# Mutating a nanobody against Clostridium MinC

The target is the septum formation inhibitor MinC from Clostridium.

Target sequence: MRRTVRSGQIINYPGNIVIIGDVNAGSEIYADGNIIVLGALKGYAHAGFGGNSKAIVAAFYLQPEILQIANVMTRSPEGSDKPQYPEVARVKGGTIIVEPYLPNKFI

Starting nanobody, numbered sequentially: QVQLQESGGGLVQPGGSLRLSCAASGSTSGIHLMGWYRQAPGKQRELVAAIRINGGALYADSVKGRFTISRDNAKNTVYLQMNSLKPEDTAVYYCTANDFSELKQYWGQGTQVTVSS

This is the structural model for those sequences.
């Protein structure tokens, strides 16, 4: 599914969402399942909003204002470098961890 | 540090209306988003509606046009007006508050809504 999300827009979908394009700062994405952005994710993203802690958030450039998976929130560190690889965020041990997506790795 | 107090649940006939209230107290200055989830027996918890501090609202498709969420920022209170209620709306309704400064989501204890003839 192809979508571009502009500042001030809110997307809410009761499933998994794939966005082909950017999610700009000031925008918000809510999904019951996974959120995959083939582009830059700079806004607020909430995957697994029904409590599914196995949901993931992935983007070519994962730079969210605030990222939430199920009940767990995190904020991008101030001054962090632009990502060099696509990244995947998931809950592990009660916190959100962000890992580079590497070729030949199954998610 | 945030306490959520829900009220307004109860028993109502199909086609009826209820209004839920949720007041936030404690360290509330960081609360950006408040909303309602519900959980029916044997089902997963689902988002019903949420409202941002600036008034922007979102709704689940199943309640769009029937439910209205509103917010009184002075009282740190969110309301859910539920009209045209159906038996499938029967659930425990939970208030939530997302504090973007503390990076925490708070939950109320829930209020029962029952729609039956």

All structures and binding effects here come from computation rather than measurement.

## Trial 1: H32Y/R52N

When H32Y/R52N is introduced into the starting nanobody, predicted binding improves. In CDR1, H32 only grazes the target's E28, whereas Y32 lies against it and forms a hydrogen bond. In CDR2, N52 trades arginine's salt bridge to E28 and contact with target I10 for a hydrogen bond to E28. Neutral donors appear to suit this carboxylate, although neither mutation can be credited alone. This becomes the working design.

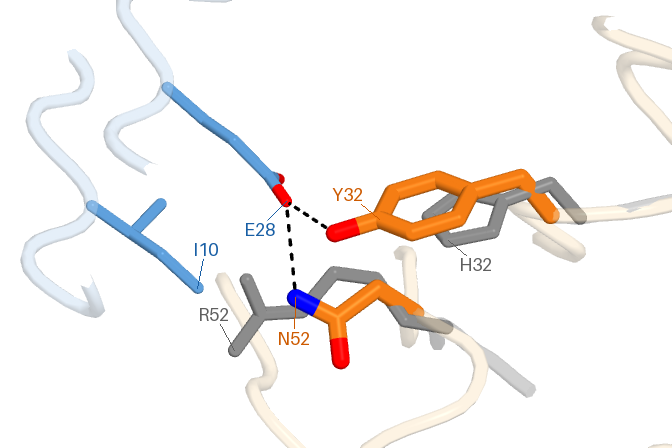
H32Y/R52N near target I10 and E28, with old side chains gray, new ones orange and target residues blue. Here and below, any dashes link polar atoms that lie close in one sampled model; some don't hold up in repeat predictions, and the text doesn't count them.

## Trial 2: L58V

Calculations indicate that L58V disfavors complex formation. The CDR2 leucine rests against the target's I10, N12 and Y30, and the shorter valine no longer reaches I10. Lost nonpolar contact with nothing in return probably explains the decline, and L58 stays.

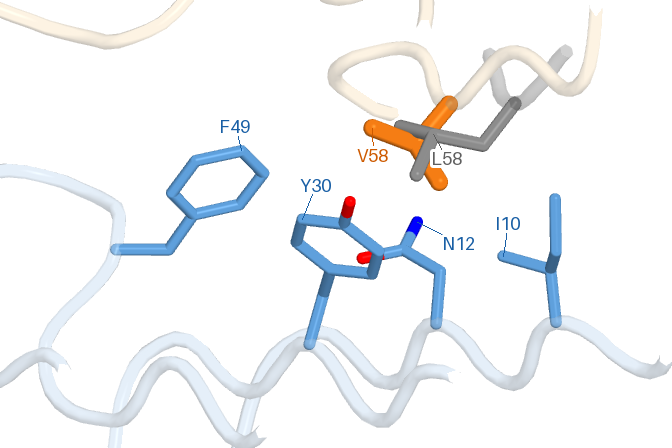
L58V beside target I10, N12, Y30 and F49.

## Trial 3: N54H/N98T/F100R

Introduced into the working design, N54H/N98T/F100R gives a far lower predicted affinity, and the nanobody cannot be placed reliably. N54 has no stable target contact, but in CDR3, N98 hydrogen-bonds to target Q68 and F100 lies against Y44, I66 and M73. An arginine may fit poorly on this largely nonpolar patch, close to the target's R75. The variant is dropped.

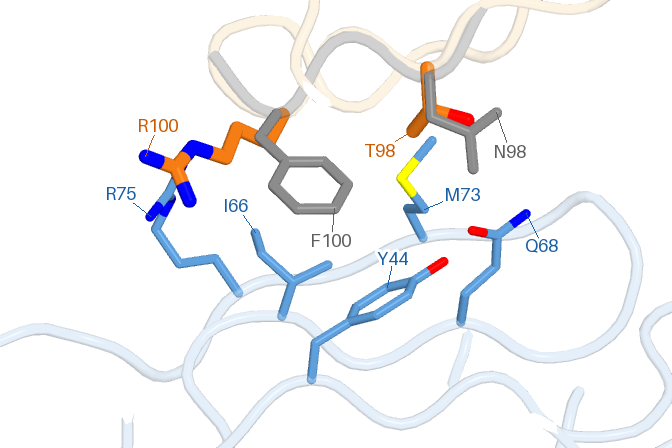
N98T/F100R overlaid on the earlier pose, with target Y44, I66, Q68, M73 and R75.

## Trial 4: L33F/L58G/Y59F

With L33F/L58G/Y59F, predicted binding falls sharply, leaving no dependable model of the complex. Both leucines normally touch the target's Y30: phenylalanine may crowd it, while glycine offers it no side chain. Y59 bonds to target N12 through its backbone, which phenylalanine retains, so that change seems less suspect. None is kept.

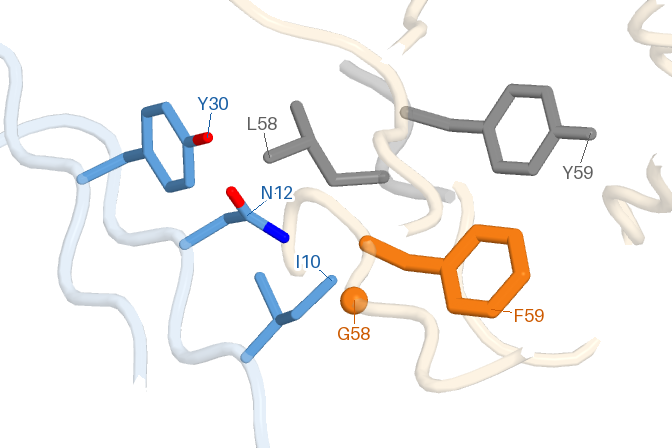
L58G/Y59F near target I10, N12 and Y30.

## Trial 5: L33P/L58Y/N98T

The calculations indicate that L33P/L58Y/N98T strongly disfavors the complex, whose geometry becomes uncertain. Proline could distort CDR1 beside target Y30, and a rigid tyrosine may not fit where L58 meets the target's I10 and N12. With the bond from N98 to target Q68 also at stake, the cause is unresolved. The working design stands.

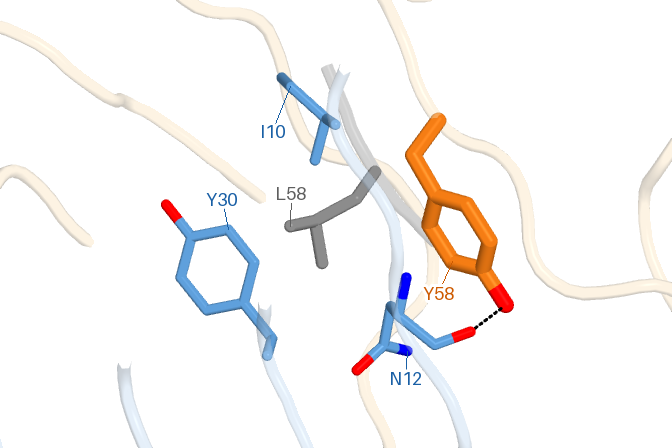
L58Y beside target I10, N12 and Y30.

## Trial 6: N52H/Q105G

N52H/Q105G gives a severely compromised predicted affinity and no clear binding position. Both original amides make hydrogen bonds, N52 to the target's E28 and Q105 to its Q68. Histidine may present its donor at a less suitable angle, and glycine cannot replace a side-chain bond. Both amides stay.

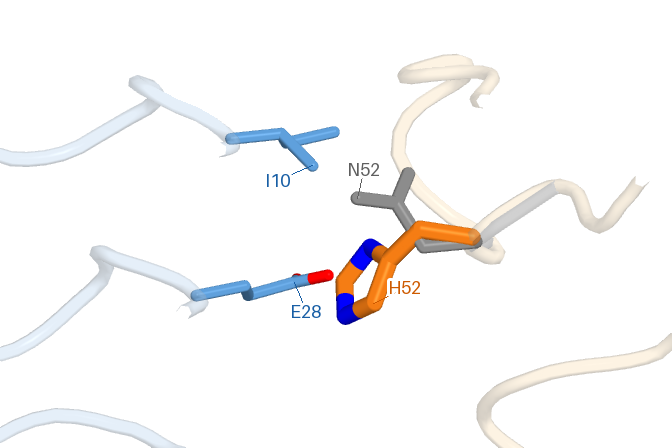
N52H superimposed on the earlier pose, near target I10 and E28.

## Trial 7: Y59D/L103F

When Y59D/L103F is introduced, modelled binding declines steeply and the docking becomes unreliable. In CDR3, L103 sits against the target's M73, T74 and R75, where a broader ring may not fit. Aspartate adds a charge where Y59's backbone meets target N12. Either could be responsible, and both are discarded.

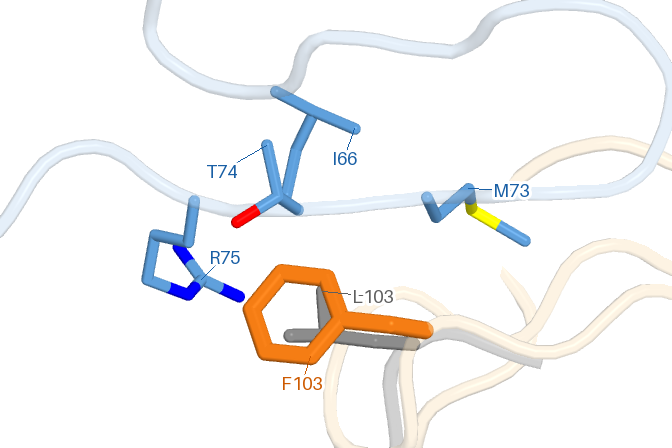
L103F overlaid on the earlier pose, with target I66, M73, T74 and R75.

## Trial 8: Y32W/D99T/Q105E

By calculation, Y32W/D99T/Q105E weighs heavily against complex formation, and no trustworthy arrangement emerges. Tryptophan lacks the hydroxyl that Y32 can offer target E28, and glutamate cannot donate a hydrogen bond to target Q68 as Q105 can. D99 only brushes target M73, so its contacts explain little. The working design is unchanged.

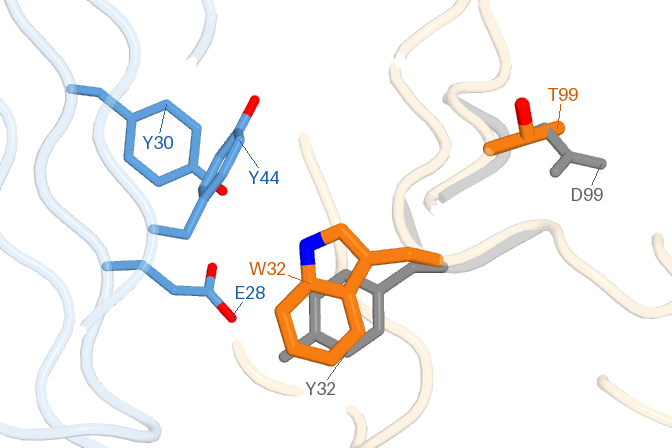
Y32W/D99T on the earlier pose, near target E28, Y30 and Y44.

## Trial 9: N98D/F100P/L103Y

Introduced together, N98D/F100P/L103Y leaves predicted affinity much weaker and the interface undefined. All three original residues touch the target's M73. Aspartate brings charge to that nonpolar side chain, tyrosine adds bulk, and proline may bend the backbone that bonds to target R75. The set is rejected.

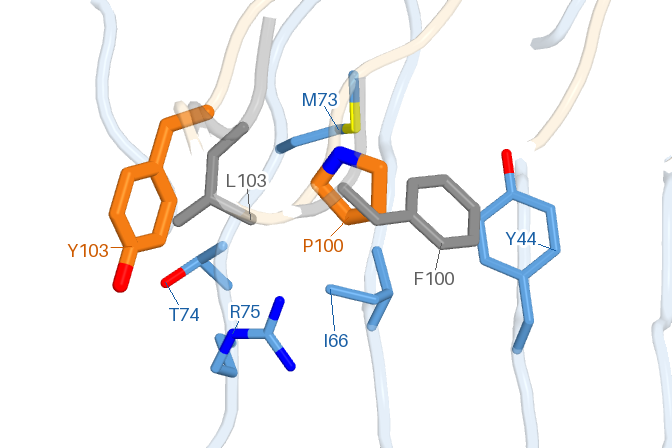
F100P/L103Y laid onto the earlier pose, with target Y44, I66, M73, T74 and R75.

## Trial 10: Y59R

When Y59R enters the working design, predicted binding holds about steady. The backbone hydrogen bond to target N12 gives way to a glancing contact, suggesting that neither this bond nor the ring contributes much. With no clear gain, Y59 stays.

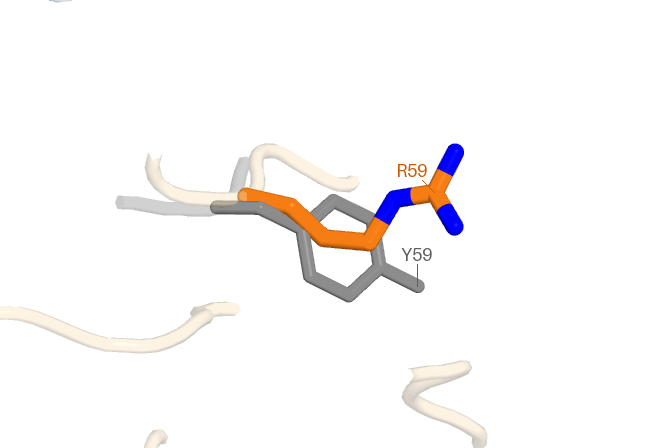
Y59R, with no target residue close enough to be drawn.

## Trial 11: Y32N/N52F

Calculations show Y32N/N52F strongly disfavoring the complex, with no reliable placement. Both original residues hydrogen-bond to the target's E28. Asparagine may be too short to reach it from position 32, and phenylalanine at 52 has no donor, so the carboxylate could lose both partners. Y32 and N52 remain.

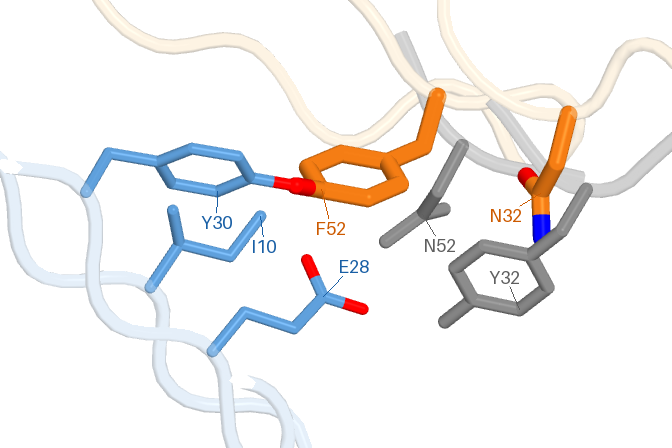
Y32N/N52F around target I10, E28 and Y30.

## Trial 12: N52H/L58S/L103D

N52H/L58S/L103D gives a greatly reduced predicted affinity and an unresolved complex. Histidine again replaces the amide bonded to target E28. Serine offers little surface to target I10 and Y30, and aspartate puts a charge by target M73, which nearby R75 may not offset. Nothing carries forward.

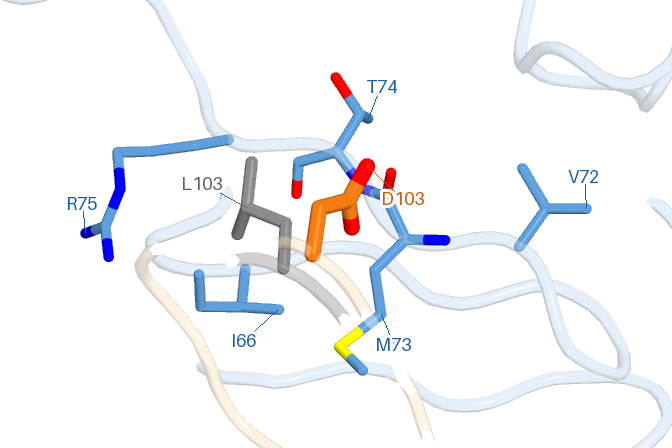
L103D on the earlier pose, among target I66, V72, M73, T74 and R75.

## Trial 13: L58T/L103I

With L58T/L103I in place, predicted binding drops markedly and the nanobody's position is uncertain. Threonine, like valine, may fall short of target I10. Isoleucine keeps leucine's greasiness but branches nearer the backbone, so shape may matter against target M73, T74 and R75. The effects cannot be separated, and both leucines stay.

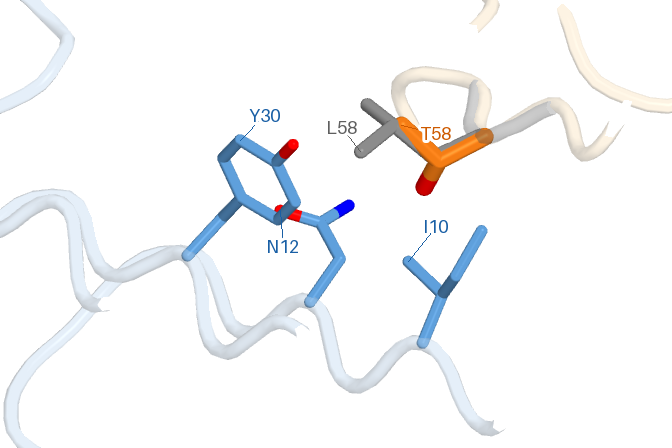
L58T overlaid on the earlier pose, beside target I10, N12 and Y30.

## Trial 14: N98D/Q105L

The calculations find N98D/Q105L highly unfavorable to complex formation and yield no credible geometry. N98 and Q105 both hydrogen-bond to the target's Q68. Aspartate can only accept such bonds and leucine forms none through its side chain, so Q68 may be left poorly paired. The pair is set aside.

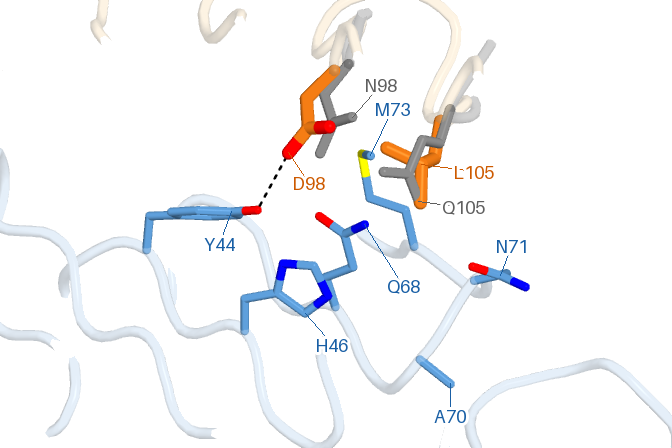
N98D/Q105L near target Y44, H46, Q68, A70, N71 and M73.

## Trial 15: L58K/L103G

Introduced into the binder, L58K/L103G gives a far poorer predicted affinity, without a convincing bound arrangement. Glycine removes the side chain covering target M73, T74 and R75, a plausible cause. Lysine's own effect beside target N12 and Y30 cannot be read from this pair. Neither is adopted.

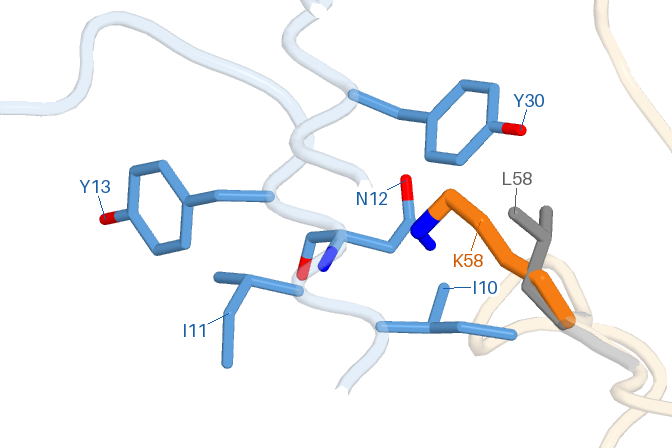
L58K laid onto the earlier pose, with target I10, I11, N12, Y13 and Y30.

## Trial 16: L33N

When L33N is introduced, predicted binding improves. The CDR1 leucine simply leans on the target's Y30, whereas asparagine, of similar size, hydrogen-bonds to it. Tyrosine has a polar hydroxyl as well as a ring, and from this position a polar partner seems to serve it better. N33 joins the working design.

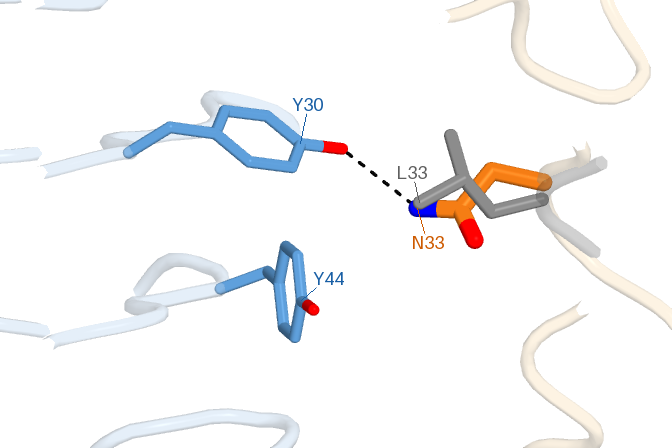
L33N beside target Y30 and Y44.

## Trial 17: Y32Q/L103E

Calculations indicate that Y32Q/L103E greatly disfavors the complex, leaving its structure in doubt. Glutamine could still donate to target E28 but lacks the ring that rests against it. Glutamate might pair with target R75, yet replaces a nonpolar contact with M73. Y32 and L103 are retained.

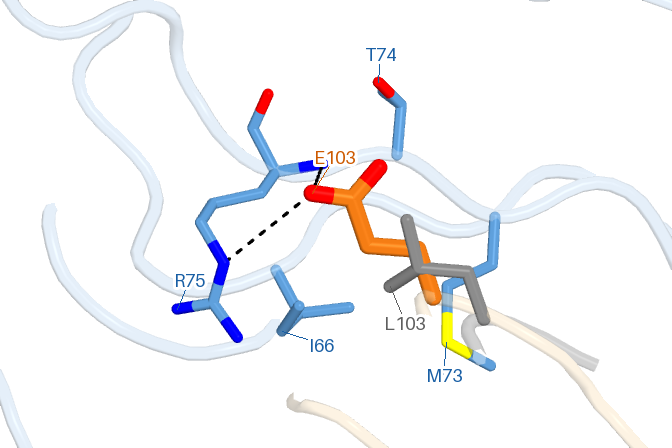
L103E near target I66, M73, T74 and R75.

## Trial 18: F100V

On its own, F100V gives a much lower predicted affinity and no dependable pose. Phenylalanine spans the target's Y44, I66 and M73 while its backbone bonds to R75. Valine probably covers too little of this patch and, in this background, brings nothing to compensate. F100 stays.

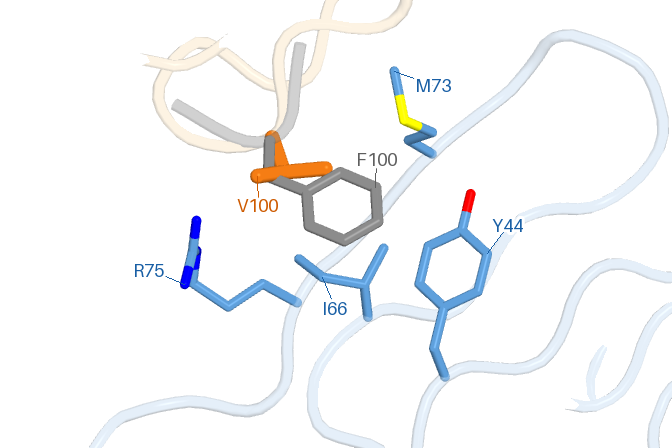
F100V against target Y44, I66, M73 and R75.

## Trial 19: L58R/N98T/F100T

When L58R/N98T/F100T is introduced, predicted binding improves. R58 gives up target I10 but still lies along N12 and Y30, and adds a hydrogen bond to N12. T98 keeps contact with target M73 while losing the bonds N98 had been making to Y44 and Q68. T100 retains target I66 and the backbone bond to R75, but leaves Y44 and M73. The binder's Y32 now touches target Y44.

The new contacts may offset the losses, but no mutation is isolated, and the contacts do not explain why threonine is tolerated here when the similarly sized valine alone was not. All three are kept.

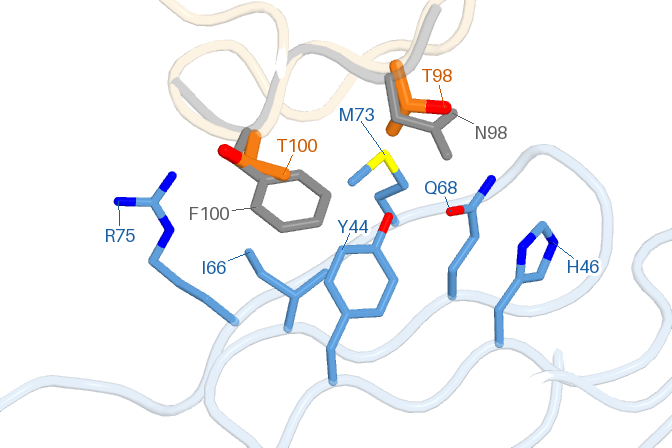
N98T/F100T among target Y44, H46, I66, Q68, M73 and R75.

## The final design

The best design carries H32Y/L33N/R52N/L58R/N98T/F100T. It is predicted to bind far better than the starting nanobody, with a confidently modelled interface.

Final sequence: QVQLQESGGGLVQPGGSLRLSCAASGSTSGIYNMGWYRQAPGKQRELVAAININGGARYADSVKGRFTISRDNAKNTVYLQMNSLKPEDTAVYYCTATDTSELKQYWGQGTQVTVSS

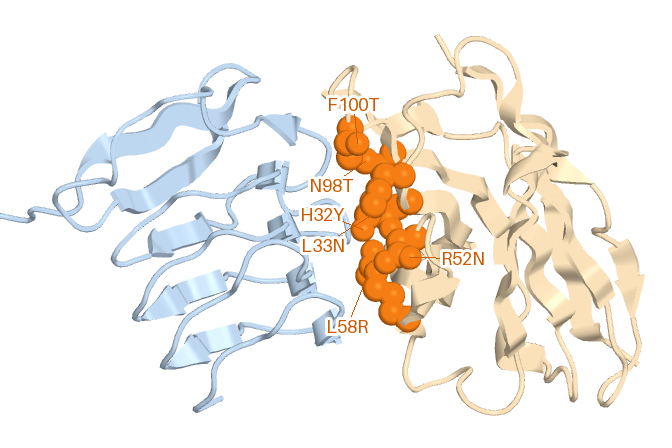
The final complex, with the target pale blue, the binder pale orange and side chains differing from the start as orange spheres.

## What the predictions favor for MinC

Along the target's strands, the predictions favor well-placed hydrogen bonds. Target E28 takes neutral donors from binder Y32 and N52, with the tyrosine also covering Y44. Target Y30 prefers asparagine to leucine at binder position 33. Position 58 appears to need reach: leucine extends to target I10 and arginine bonds to N12, whereas valine is weaker. Position 59 seems to matter little.

In CDR3, the favored design holds L103 against target M73, T74 and R75, and Q105 bonded to Q68. Every variant altering either fares far worse, though always alongside other mutations. T98 touches target M73, and T100 meets I66 and bonds to R75 through its backbone. These threonines are supported only together and with R58. Framework residues Y37 and L47 cradle the target's loop residue F49, with Y37 bonding to its backbone, but their alternatives are untested.

The predictions argue against valine alone at 58 or 100 and, less directly, against stripping polar partners from target E28 or Q68 or putting glycine, proline or acidic residues at contact positions. Combinations call for care, since N98T appears in both sharply weakened variants and the best design.